Mutating a minibinder against a Nitrosopumilus PCRF domain-containing protein

The target was a PCRF domain-containing protein from an unclassified Nitrosopumilus, or possibly one domain of it, and the starting design was a three-helix minibinder of 64 residues. All structures and outcomes here were predicted by a model, not measured in an experiment.

Target sequence: MVDLKQIEKQIDDIYEKLFENEHILHEKLEELINDKGWDDPKLRKEIESLDDTWVELQHNIFALEDKKEGKPHDPECMCGFNDDKNNN

Starting design: SSSGSFEELLKKLMARLPPAVVAKIVAIALKKAKSEEEFLEIIRENLDKAEEWYRKLEERRERR

The binder's first helix lay against target L29, L32 and I33, while its second ran from target H26 toward W38, with binder K24 forming a salt bridge to target D51. The third helix began at target W38, passed F81 and W54, and ended near F62. Each mutant was made from, and compared with, the best design so far, called the parent sequence.

1. The first mutation was F to V at position 39, where the binder's third helix rested a phenylalanine against target W38. The variant was predicted to bind less strongly and was dropped. Valine still touched W38, but binder F6 lost target I33 and binder L30 lost target I47. A small branched side chain may have supported this corner less well than a broad ring.

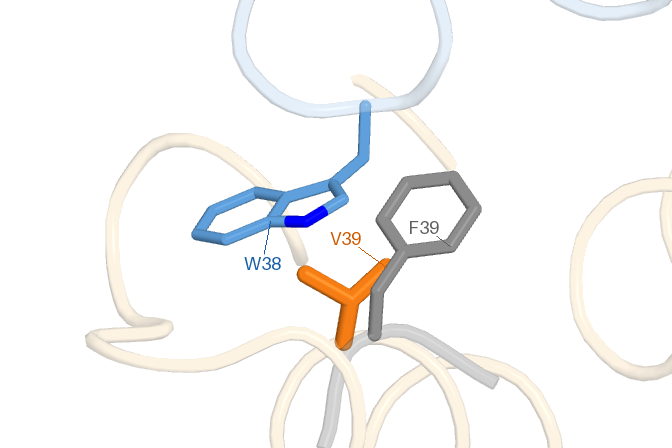
F to V at binder position 39 beside target W38, with the old side chain in gray, the new one in orange and the target in blue. The close-ups each come from a single predicted structure, whose polar contacts are dashed; the text counts only contacts that most of the models share.

2. L to F at position 30 replaced a second-helix leucine nestled against target W38, R44 and I47. The predicted interface became neither stronger nor weaker, so leucine stayed. Phenylalanine also reached target L32 and E48 and made a backbone hydrogen bond to R44. However, binder V26 lost target L29 and binder K31 lost target E48, which may have offset the gains.

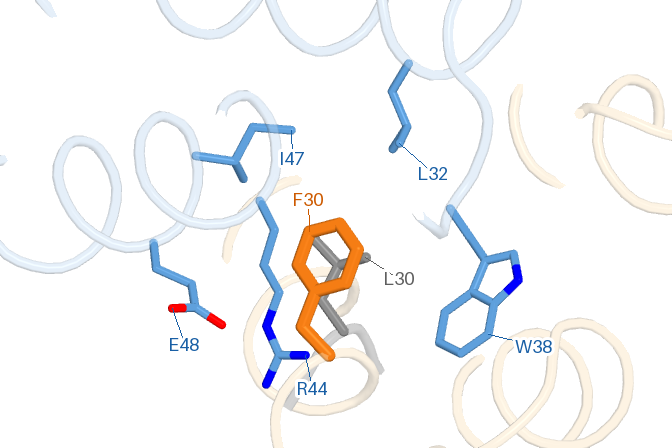
L to F at binder position 30, with target L32, W38, R44, I47 and E48.

3. E to D at position 36 shortened a third-helix glutamate that lay against target W38. The computed call was that binding went sharply down, and the mutant was discarded. Aspartate kept the contact and even hydrogen-bonded to W38, but binder A27, L30 and K31 lost target D51, I47 and E48, respectively. The shorter side chain may have shifted how the second helix sat.

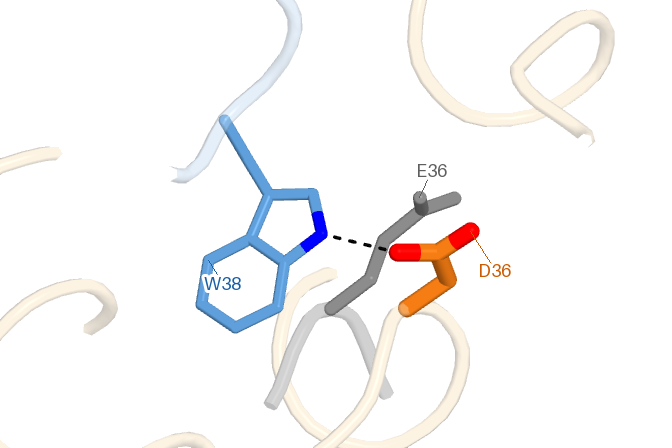
E to D at binder position 36, beside target W38.

4. K to E at position 49 reversed the charge of a third-helix residue touching target F81. The model expected essentially unaltered binding, and lysine was retained. Glutamate also leaned on F81, suggesting that either side chain's carbon stem could serve in this parent sequence.

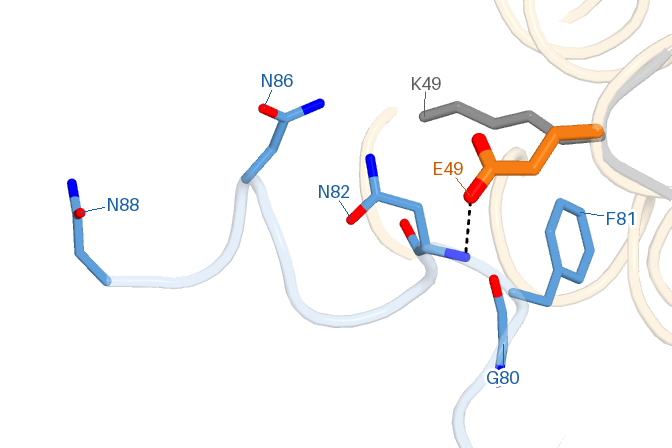
K to E at binder position 49, with target G80, F81, N82, N86 and N88.

5. K to R at position 24 changed the second-helix lysine that paired with target D51 and touched F81. The mutation was predicted to make the design bind much as before, and was not kept. Arginine preserved the salt bridge and extended to target W54 and V55. The shared positive charge perhaps mattered more than the extra reach.

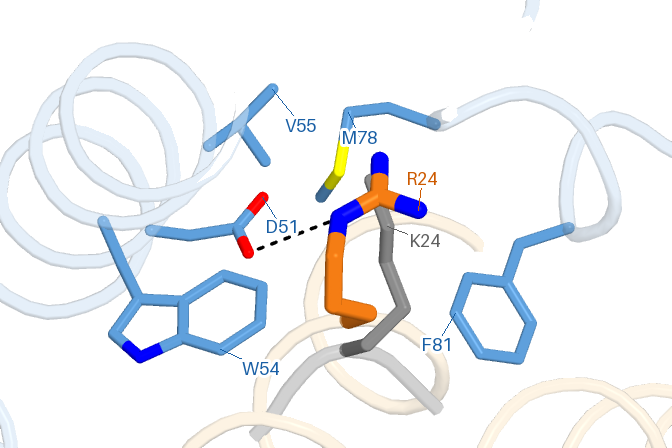
K to R at binder position 24, with target D51, W54, V55, M78 and F81.

6. P to V at position 19 replaced a proline, early in the second helix, that touched target H26. This variant was predicted to bind more strongly, and it became the parent sequence. Valine held on to H26 and added target E22 and L25. Its compact hydrophobic branches likely covered the leucine and the glutamate's carbon stem better than the proline ring could.

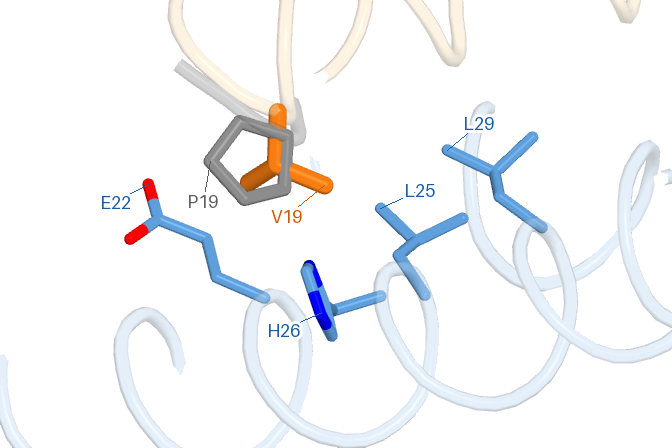
P to V at binder position 19, with target E22, L25, H26 and L29.

7. F to M at position 39 exchanged the ring beside target W38 for a flexible chain. The modelled interface became weaker, so phenylalanine remained. Methionine still met W38, but binder F6 lost target I33 and G37, and binder L30 lost target L32. Together with the valine result, this suggested that the site needed an aromatic ring's shape as well as hydrophobicity.

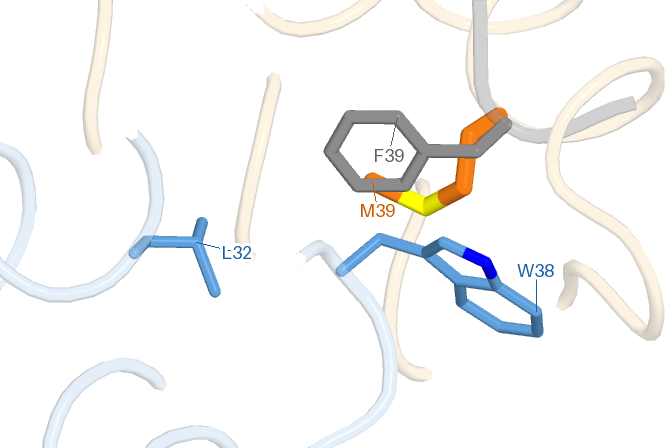
F to M at binder position 39, with target L32 and W38.

8. L to M at position 10 altered a first-helix contact with target I33. The prediction came out flat, leaving the parent sequence unchanged. Methionine touched the same isoleucine, and binder M14 now reached it too. Either hydrophobic side chain seemed adequate to cover this spot.

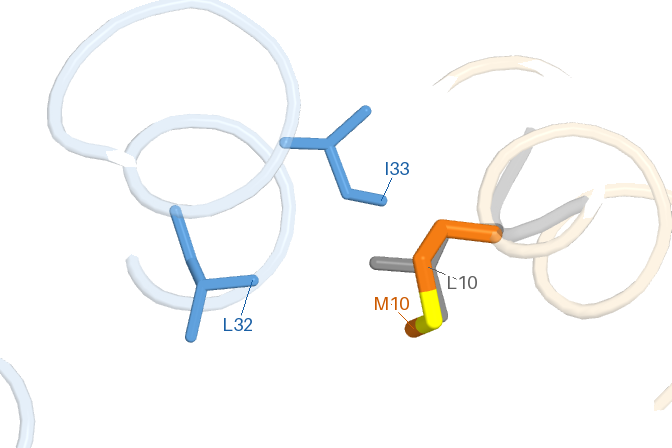
L to M at binder position 10, with target L32 and I33.

9. W to M at position 53 removed a bulky third-helix ring from among target W54, M78 and F81. The model expected improved binding, and the mutation joined V19 in the parent sequence. Methionine kept W54 and F81 but gave up M78. Farther along, binder R60 and R64 gained salt bridges to target E65 and D12, respectively. A slimmer, flexible side chain may have let the binder's end settle toward those acids.

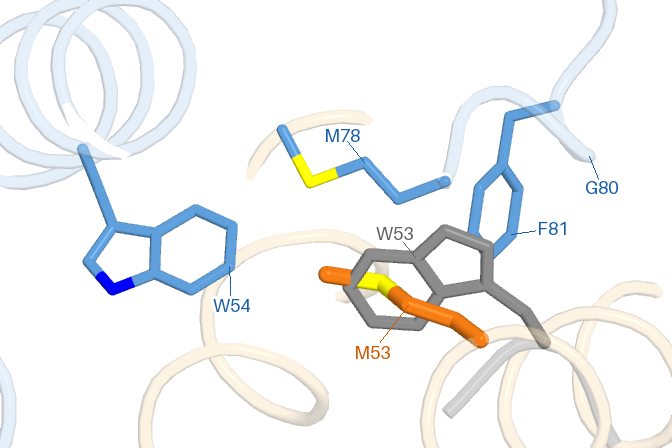
W to M at binder position 53, with target W54, M78, G80 and F81.

10. V to L at position 19 enlarged the residue sitting against target E22, L25 and H26. In the prediction, this made the design bind worse, so valine stayed. Leucine additionally reached target L29, yet binder M14 lost target H26, binder N46 lost target F81 and binder M53 lost target W54. The longer side chain may have nudged the binder out of its previous fit.

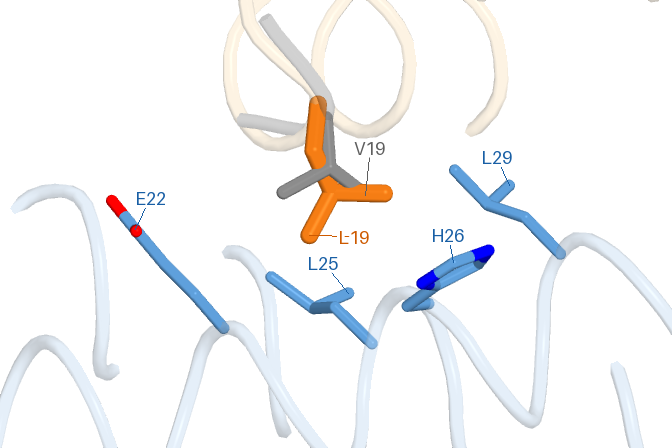
V to L at binder position 19, with target E22, L25, H26 and L29.

11. K to R at position 34 changed a loop residue between the second and third helices that only grazed target W38. The variant was expected to bind about as strongly and was set aside. Arginine hardly reached W38 either, so the position was likely too peripheral for this swap to matter.

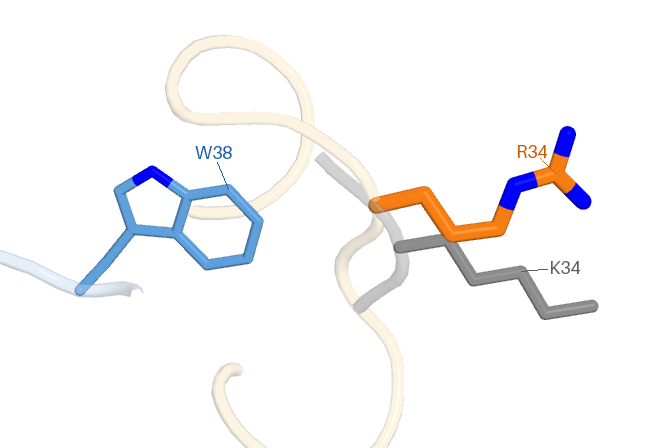
K to R at binder position 34, near target W38.

12. K to E at position 49 again replaced the lysine lying on target F81, now with V19 and M53 in the binder. The predicted interface became weaker, and lysine was kept. This time glutamate scarcely reached F81, and binder N46 lost that ring too. With the nearby binder tryptophan gone, holding F81 may have depended more on lysine, although the two parent sequences also differed at position 19.

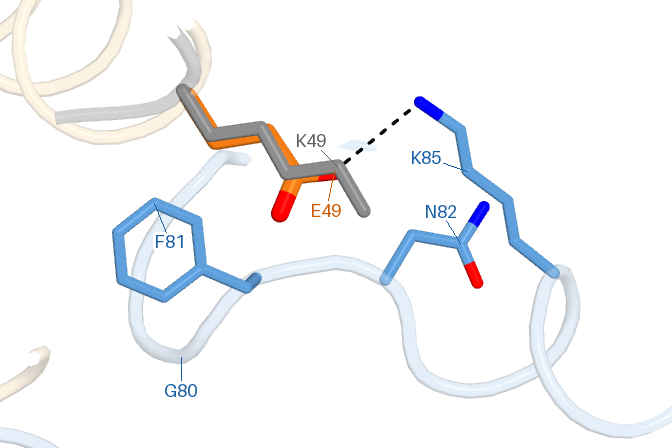
K to E at binder position 49, with target G80, F81, N82 and K85.

13. K to R at position 24 was also repeated in the newer parent sequence, where lysine still met target D51 and F81. The computed call was flat, and the mutation was not adopted. Arginine again kept the salt bridge and added target W54 and V55, while binder M53 lost W54. As before, either positive residue appeared sufficient.

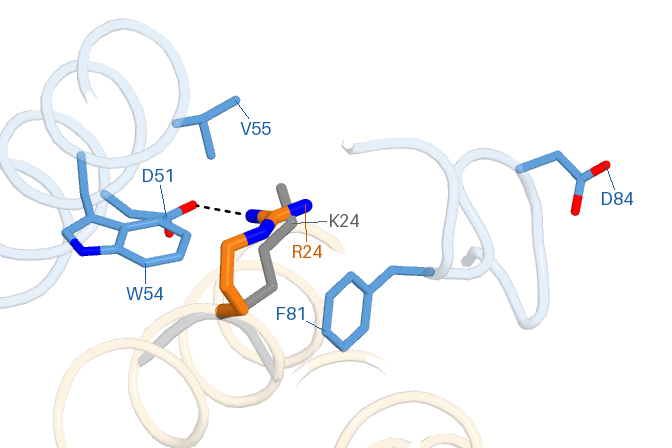
K to R at binder position 24, with target D51, W54, V55, F81 and D84.

14. K to R at position 31 replaced a second-helix lysine resting on target E48. The model expected little change in binding, so the parent sequence stood. Arginine retained E48 and formed salt bridges with target D51 and D52. The contacts did not explain the lack of benefit, though the cost of pulling water from charged groups can cancel their attraction.

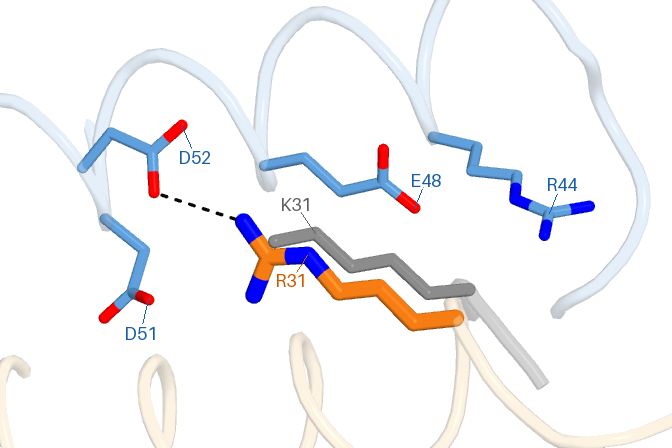
K to R at binder position 31, with target R44, E48, D51 and D52.

15. E to S at position 7 trimmed a first-helix glutamate that just brushed target I33 and N34. The mutant was predicted to bind the target no differently and was not carried forward. Serine hydrogen-bonded to the backbone of I33, but at the interface's edge that bond may simply have replaced one to water.

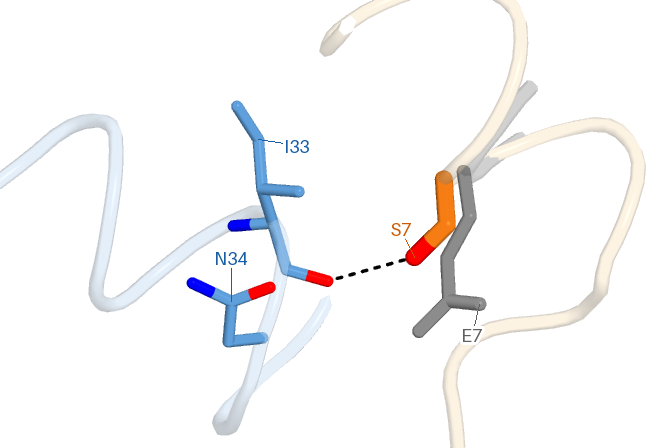
E to S at binder position 7, with target I33 and N34.

16. I to L at position 25 moved the branch point of a second-helix side chain touching target F81. This variant was predicted to bind about as strongly, and isoleucine stayed. Leucine met the same ring, and binder V26 picked up target I47. The site apparently tolerated both hydrophobic shapes.

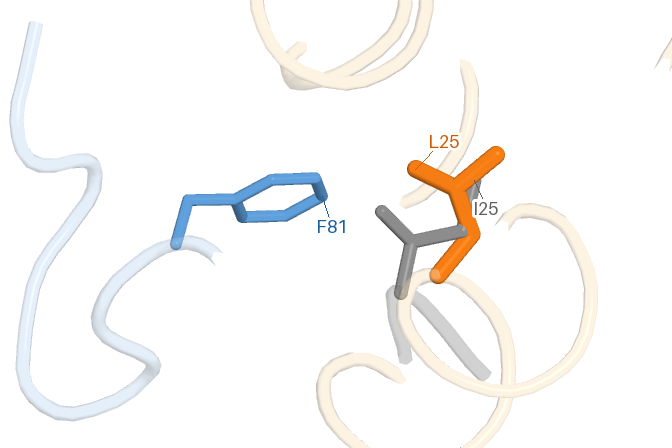
I to L at binder position 25, beside target F81.

The best design carried P to V at position 19 and W to M at position 53. Its predicted binding was far better than the starting design's, and its interface was modelled with confidence.

Final design: SSSGSFEELLKKLMARLPVAVVAKIVAIALKKAKSEEEFLEIIRENLDKAEEMYRKLEERRERR

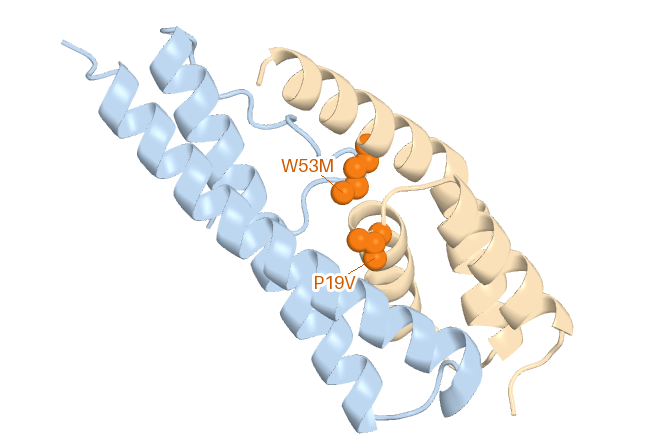
The final complex, with the target in pale blue, the binder in pale orange and the mutated side chains V19 and M53 as orange spheres.

Overall, the predictions favored well-fitted hydrophobic side chains over extra contacts. At binder position 19, facing target E22, L25 and H26, they preferred valine to proline or leucine. At position 53, against target W54 and F81, they preferred methionine to tryptophan, and in the final model binder R60, R63 and R64 paired with the target's acids. Beside target W38, they favored phenylalanine at binder position 39 and glutamate at 36. Binder positions 10, 25 and 30 accepted the other hydrophobic residues tried, and positions 24 and 31 took lysine or arginine opposite the acidic patch around target D51.

The predictions argued most strongly against aspartate at binder position 36. They also disfavored valine or methionine at 39 and, once V19 and M53 were present, glutamate at 49. A new hydrogen bond or salt bridge did not reliably improve predicted binding, and the mutants that fared worse all gave up packing elsewhere, so the fit of the whole binder deserved as much attention as the mutated residue.